Interviewer: The target is the NADH dehydrogenase (ubiquinone) 30 kDa subunit from Desulfurobacteriaceae: MLEDIKERIQEEFGFKTEPYDTNILLVHGEKEKIKDFLKFLKHSGFNYPHTISVVDYTPKGEGFQINYIIENIEEKKFVIVRVNLLEDELFIPSVCDVFPALQPHEREAWEMFGIEFVGNPRLEVMLLPEWAKGTFPLRKSYDFEKHRKEKK

The starting nanobody, numbered sequentially, is: ELQLVESGGGLVQAGGSLTVSCAASGSPLRLYRMGWSRQAPGKERELVAEIDPFGTTNYADTVKGRFTISRDNAKNTLYLQMNSLKPEDTAMYYCAAKRLRTRYLPPAHYWGQGTQVTVSG

Folding the sequences together gives this model.
Amino acid sequence: MLEDIKERIQEEFGFKTEPYDTNILLVHGEKEKIKDFLKFLKHSGFNYPHTISVVDYTPKGEGFQINYIIENIEEKKFVIVRVNLLEDELFIPSVCDVFPALQPHEREAWEMFGIEFVGNPRLEVMLLPEWAKGTFPLRKSYDFEKHRKEKK
Amino acid sequence: ELQLVESGGGLVQAGGSLTVSCAASGSPLRLYRMGWSRQAPGKERELVAEIDPFGTTNYADTVKGRFTISRDNAKNTLYLQMNSLKPEDTAMYYCAAKRLRTRYLPPAHYWGQGTQVTVSG
């Protein structure tokens, strides 16, 4: 049953939960707590990460919705962790140190939607050898798309 | 637009401690990856430490265990606590910021003017 974890989720994180389907719990998470929450799920038996799904609601002014789909294989139960991102703050902590198997999914979300997963080792190549060398000029604008294209 | 002003540099004896500060204005620090770099005379600038809005830190091997980066979002200020200072730590220390991804704004990077740290003995 998902009832025991539902009570702990509300108590420890204050996240709203609701049934999504039989054996699937939907959790409304927050980007600042996502890493700690996925650690909690992993230690609670939800140790099989399936995917990251992104929905672009920006045409409706509703930002981006990120869904982490995590299974407890032994009990055949799922948690969907849903986080909304503002389009002005299009970044979230990477969770690859909790679930390494999600690294390709974070990369895909970055490639398709431009969501920055902070602390993802594969994405940190974008984060500036120039800081280490001090050769990057100060300016108000830097063409992120040109920089990304140079790395391809 | 973000502006960065460093302070707290000075002369200190080897083995001593010093804290440098970076006051930010024009934008909240929570929107940036922040860092400290340093440049000694005749050397290239090198990354010393960085911190993201979620509190994850990274340090150069040469300072690991001796330096601590931190941020205070309420004061909009970045700090670098430097302990067990060595003459090799003598450099101009620069505060740096990289704006995290937004949909509509181009990427941007900012540097302060620097504060001098001199370690003698």
């Amino acid at each position: 049953m998902l009832e025991d974890i539902k009570e702990r989720i509300q108590e420890e994180f204050g996240f709203k939960t609701e049934p999504y389907d039989t054996n699937i719990l939907l959790v409304h998470g927050e980007k600042e707590k996502i890493k700690d929450f996925l650690k909690f799920l992993k230690h609670s038996g939800f140790n099989y990460p399936h995917t990251i799904s992104v929905v672009d609601y920006t045409p409706k002014g509703e930002g981006f919705q990120i869904n982490y789909i995590i299974e407890n294989i032994e009990e055949k139960k799922f948690v969907i962790v849903r986080v909304n991102l503002l389009e002005d703050e299009l970044f979230i902590p990477s969770v690859c140190d909790v679930f390494p198997a999600l690294q390709p999914h974070e990369r895909e979300a970055w490639e398709m939607f431009g969501i920055e997963f902070v602390g993802n080792p594969r994405l940190e190549v974008m984060l500036l050898p120039e800081w280490a060398k001090g050769t990057f000029p100060l300016r108000k604008s830097y063409d992120f798309e040109k920089h990304r294209k140079e790395k391809k | 637009e973000l502006q960065l002003v460093e302070s707290g540099g000075g002369l200190v004896q080897a083995g001593g401690s010093l804290t440098v500060s970076c006051a930010a204005s024009g934008s909240p620090l929570r929107l940036y990856r922040m860092g400290w770099s340093r440049q000694a005379p005749g050397k290239e600038r090198e990354l010393v430490a960085e911190i993201d809005p979620f509190g994850t830190t990274n340090y150069a091997d040469t300072v690991k265990g001796r330096f601590t980066i931190s941020r205070d979002n309420a004061k909009n200020t970045l700090y670098l606590q430097m302990n067990s200072l060595k003459p090799e730590d003598t450099a101009m220390y620069y505060c740096a910021a990289k704006r995290l991804r937004t949909r509509y704004l181009p990427p941007a990077h900012y540097w302060g003017q620097g504060t001098q740290v001199t370690v003698s003995g």

Designer: All structures and binding outcomes here are computed predictions, not laboratory measurements.

Interviewer: What does proline in place of the binder's Leu100, in CDR3, do?

Designer: Predicted affinity falls sharply. Leucine rests against target Phe91, whereas the mutant cannot be placed reliably on the target. Proline may both remove that hydrophobic contact and distort the loop.

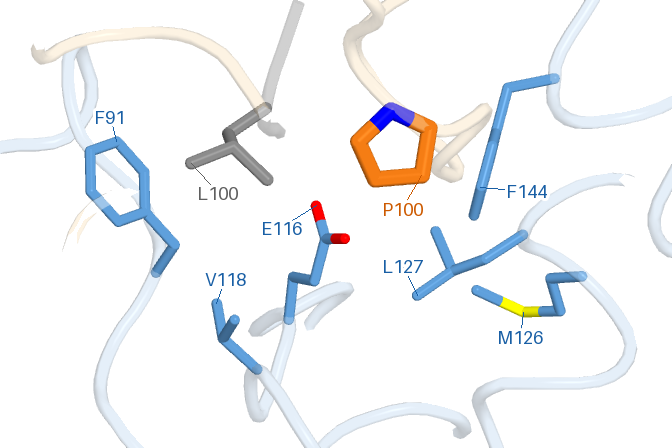
Proline in place of Leu100 is overlaid on the earlier pose near target Phe91, with the old side chain gray, the new orange and target residues blue. Dashes in these pictures mark polar contacts in a single prediction; a bond that most other predictions lack is treated as absent in the text.

Interviewer: And phenylalanine in place of Met34, in CDR1?

Designer: It is predicted to be neutral. The pose shifts, but either side chain only grazes target Trp131. The starting design remains the reference.

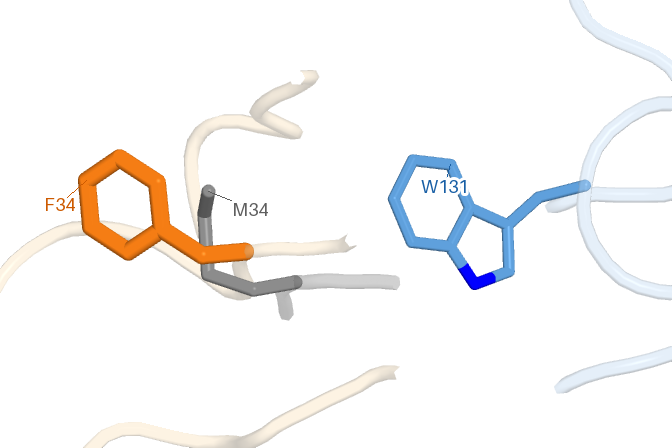
Phenylalanine in place of Met34 appears with target Trp131.

Interviewer: What about arginine in place of Lys98 together with lysine in place of Arg103, both in CDR3?

Designer: This mutant ranks higher and becomes the reference. Lys98 lies against target Leu127, Leu128 and Trp131, while Arg98 forms a salt bridge with target Glu116 and touches Pro129. Lys103 keeps the arginine's salt bridge to target Asp56 and hydrogen bonds to Thr58 and the Glu87 backbone.

The pose also shifts, and binder Arg99 gains a hydrogen bond to the backbone of target Asp88. The new charge pair may help, but neither replacement can be credited alone.

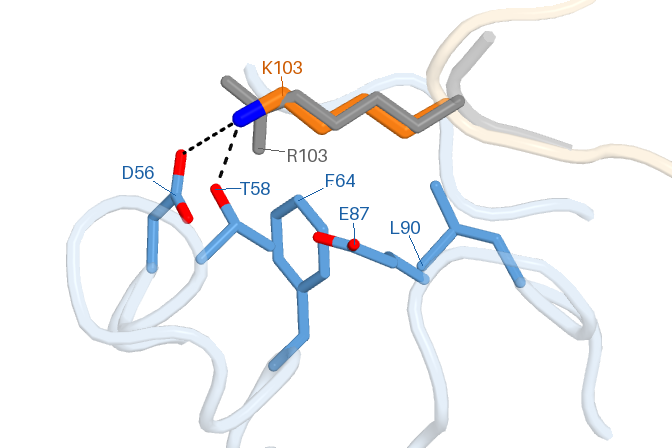
Lysine in place of Arg103 is shown with target Asp56, Thr58, Phe64 and Glu87.

Interviewer: How does threonine in place of His109, in CDR3, fare?

Designer: It ranks level with the reference and is not kept. Histidine touches target Pro129 and Trp131, and threonine retains only Trp131, suggesting that the proline contact matters little.

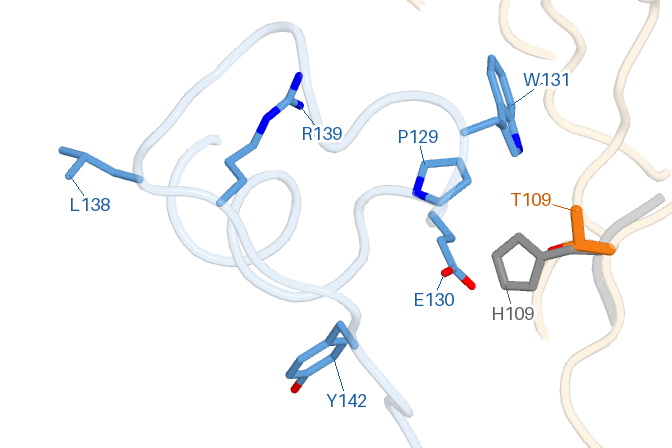
Threonine in place of His109 appears with target Pro129 and Trp131.

Interviewer: And asparagine in place of Thr102, in the same loop?

Designer: That is predicted to be beneficial and is carried forward. Both residues sit against target Asp88, but asparagine adds a hydrogen bond to its backbone. The amide's reach may explain the gain, even though binder Arg99 loses its own bond to that backbone and binder Arg101 loses some packing.

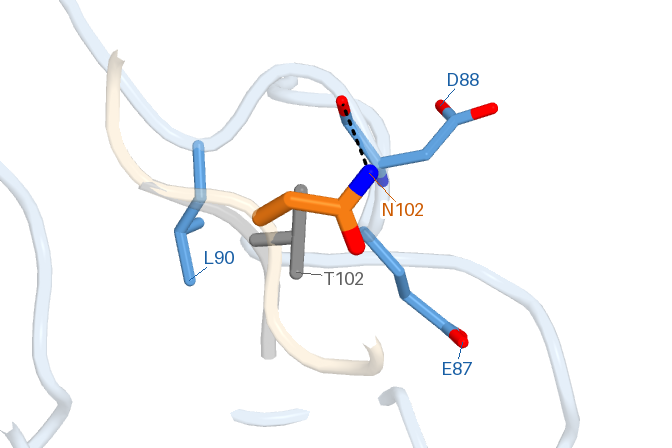
Asparagine in place of Thr102 is shown with target Glu87, Asp88 and Leu90.

Interviewer: What happens with glycine in place of Arg33, in CDR1?

Designer: Predicted affinity hardly moves, so the reference stands. A salt bridge to target Glu124 and contact with Trp131 disappear, while binder Glu50 meets target Leu127. The bridge seems dispensable, or its loss is offset.

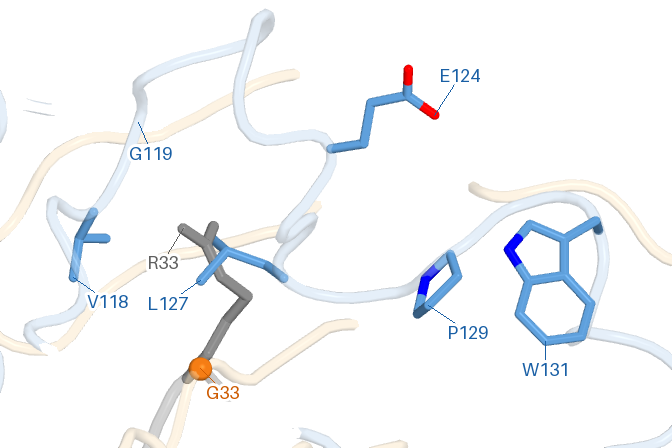
Glycine in place of Arg33 appears with target Glu124, Leu127 and Trp131.

Interviewer: And tyrosine in place of Lys103, in CDR3?

Designer: It is predicted to be neutral, and lysine stays. Tyrosine gives up the hydrogen bond to target Thr58 but lies against Thr58, Phe64, Glu87 and Leu90, keeping the backbone bond to Glu87. Ring packing may compensate, although the pose shifts and other contacts change too.

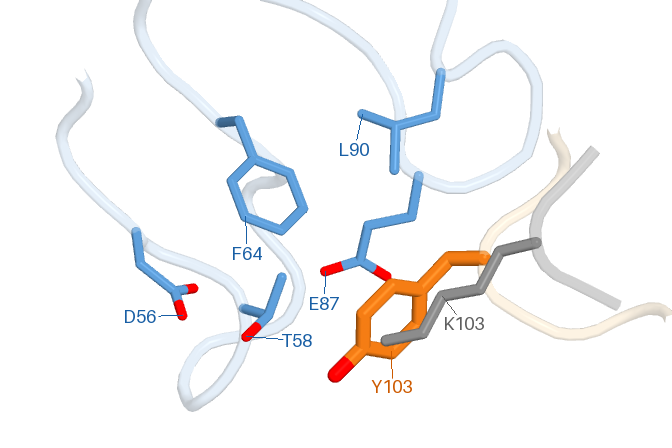
Tyrosine in place of Lys103 is shown with target Thr58, Phe64, Glu87 and Leu90.

Interviewer: What about alanine in place of binder His109?

Designer: The mutant ranks about the same and is set aside. In the current reference, histidine only brushes target Glu130 and Trp131. Alanine is similarly marginal near target Phe136 and Arg139, so little appears to be at stake.

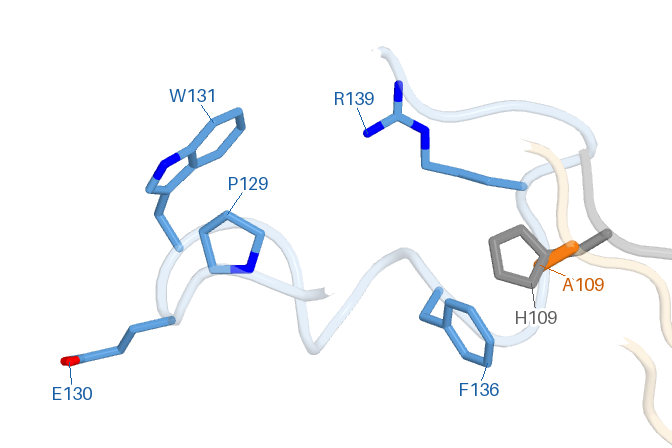
Alanine in place of His109 appears with target Glu130, Trp131, Phe136 and Arg139.

Interviewer: How does asparagine in place of Tyr104, in CDR3, compare?

Designer: Predicted affinity rises, making this the reference. Tyrosine leans on target Glu87 and hydrogen-bonds to it, whereas asparagine bonds to neighbouring Asp88. Binder Lys103 also gains contact with target Phe64. A compact, neutral amide plausibly fits this acidic loop better.

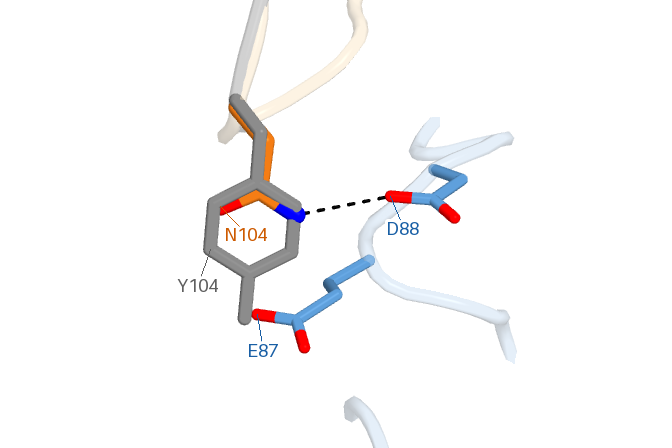
Asparagine in place of Tyr104 is shown with target Glu87 and Asp88.

Interviewer: And histidine in place of both Arg99 and Tyr110, in CDR3?

Designer: The pair is inferior by the score. Arg99 only skims target Phe144, and neither Tyr110 nor either histidine holds a lasting target contact. The contacts do not explain the drop, and either replacement could be responsible.

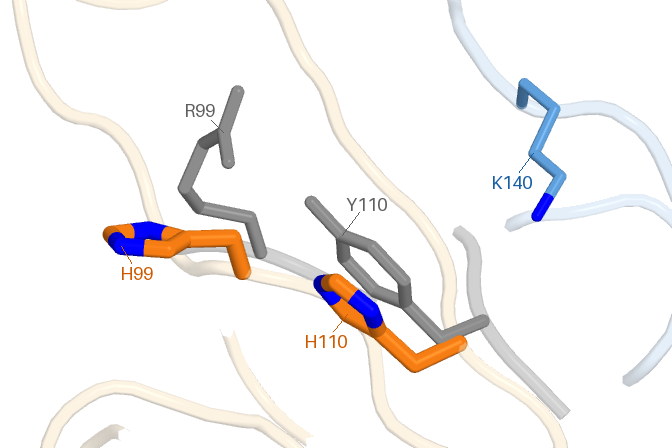
Histidines in place of Arg99 and Tyr110 appear with target Lys140.

Interviewer: What does glutamate in place of binder Asn104 do?

Designer: It is predicted to be strongly deleterious. The hydrogen bond to target Asp88 goes, and a negative charge arrives beside target Glu87. Binder Asn102 also loses its bond to the Asp88 backbone. Repulsion from the acidic loop is the likely cause.

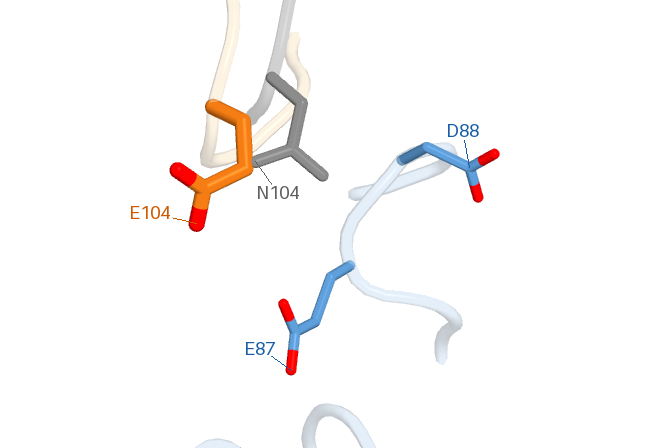
Glutamate in place of Asn104 is shown with target Glu87 and Asp88.

Interviewer: And serine in place of Asp52, in CDR2?

Designer: That ranks lower. Aspartate sits against target Val118, which the shorter serine scarcely reaches. The lost packing may outweigh a new contact between binder Arg98 and target Trp131.

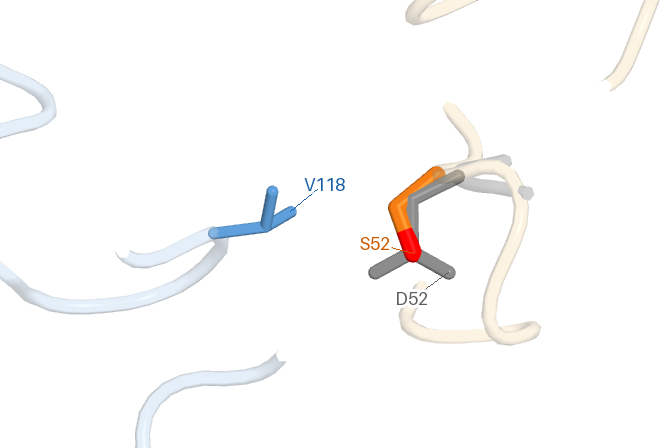
Serine in place of Asp52 appears with target Val118.

Interviewer: How about glycine in place of Leu31, in CDR1?

Designer: Predicted affinity falls. Leucine covers target Glu89 and Phe91, while glycine keeps only a faint contact with Phe91. New contacts elsewhere, including binder Pro53 against that ring, apparently cannot make up for the hydrophobic side chain.

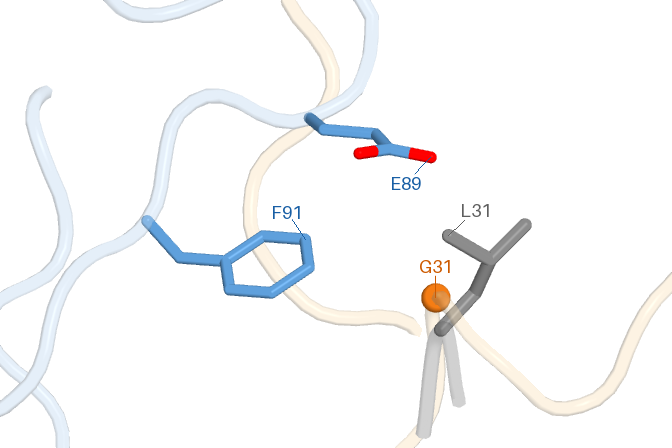
Glycine in place of Leu31 is shown with target Glu89 and Phe91.

Interviewer: And lysine in place of binder Arg33?

Designer: The two are about equal by the score, so arginine stays. Lysine preserves the salt bridge to target Glu124, though the neutral glycine mutant suggests that this position does not depend on it.

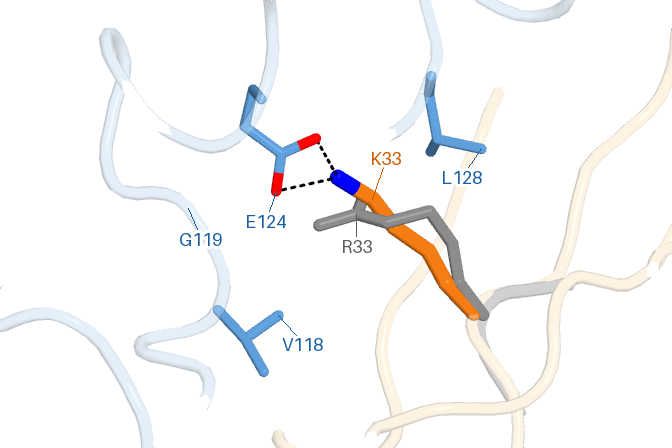
Lysine in place of Arg33 appears with target Val118, Glu124 and Leu128.

Interviewer: What happens with tryptophan in place of Ala108, in CDR3?

Designer: It ranks far lower. Alanine lies at the fringe of target Lys140, Ser141 and Tyr142. With tryptophan the pose shifts, and the ring finds no stable partner on the target. Its bulk probably cannot be accommodated in the original arrangement.

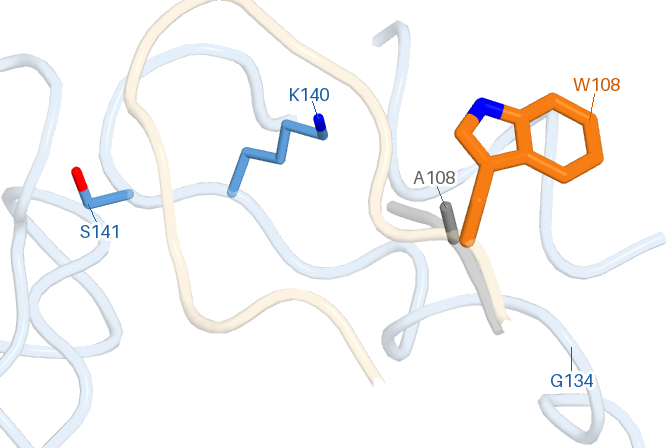
Tryptophan in place of Ala108 is shown with target Gly134, Lys140 and Ser141.

Interviewer: And tryptophan in place of binder His109?

Designer: It is predicted to be deleterious. In this reference, histidine makes a backbone-to-backbone hydrogen bond with target Lys140 and rests on Tyr142. Tryptophan trades both for contact with target Pro137. Since threonine and alanine are neutral in earlier references, excess size seems a likelier cause than a need for histidine.

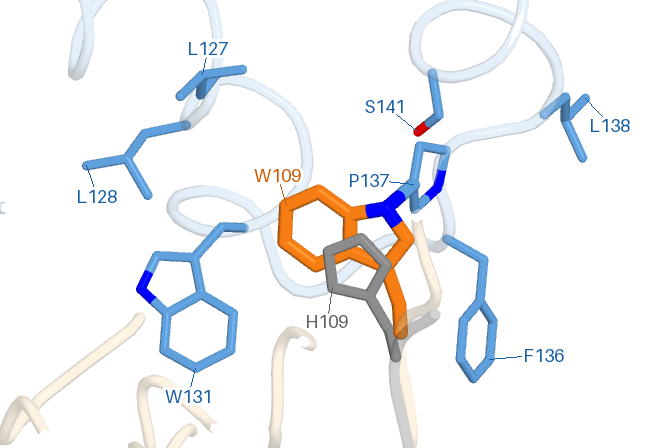
Tryptophan in place of His109 appears with target Trp131, Phe136, Pro137 and Leu138.

Interviewer: Which design comes out best overall?

Designer: The one carrying Arg98, Asn102, Lys103 and Asn104. It ranks far higher than the start, and its interface is predicted with confidence: ELQLVESGGGLVQAGGSLTVSCAASGSPLRLYRMGWSRQAPGKERELVAEIDPFGTTNYADTVKGRFTISRDNAKNTLYLQMNSLKPEDTAMYYCAARRLRNKNLPPAHYWGQGTQVTVSG

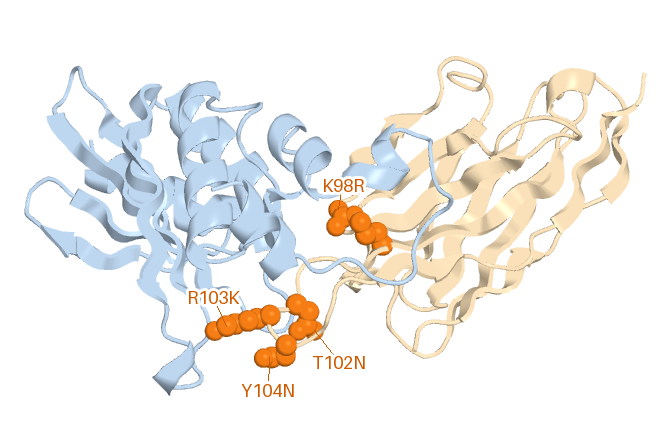
The final complex shows the target in pale blue and the binder in pale orange, with side chains that differ from the start as orange spheres.

Interviewer: What does this target want from a binder?

Designer: The predictions favor neutral amides at binder positions 102 and 104, hydrogen-bonding to target Asp88. They also favor Arg98, facing target Glu116, together with Lys103, although tyrosine serves about as well at 103.

Packing appears to need leucines at binder positions 31 and 100 against target Phe91, and aspartate rather than serine at 52 against target Val118. Binder Phe54 covers the same hydrophobic patch, and binder Arg101 hydrogen-bonds to target Leu90, Gly114 and Glu116, but no mutant tests either.

Binder positions 33 and 34 tolerate the replacements tried, and 109 accepts smaller residues. The predictions argue against a negative charge at 104, proline at 100, glycine at 31, tryptophan at 108 or 109, and paired histidines at 99 and 110.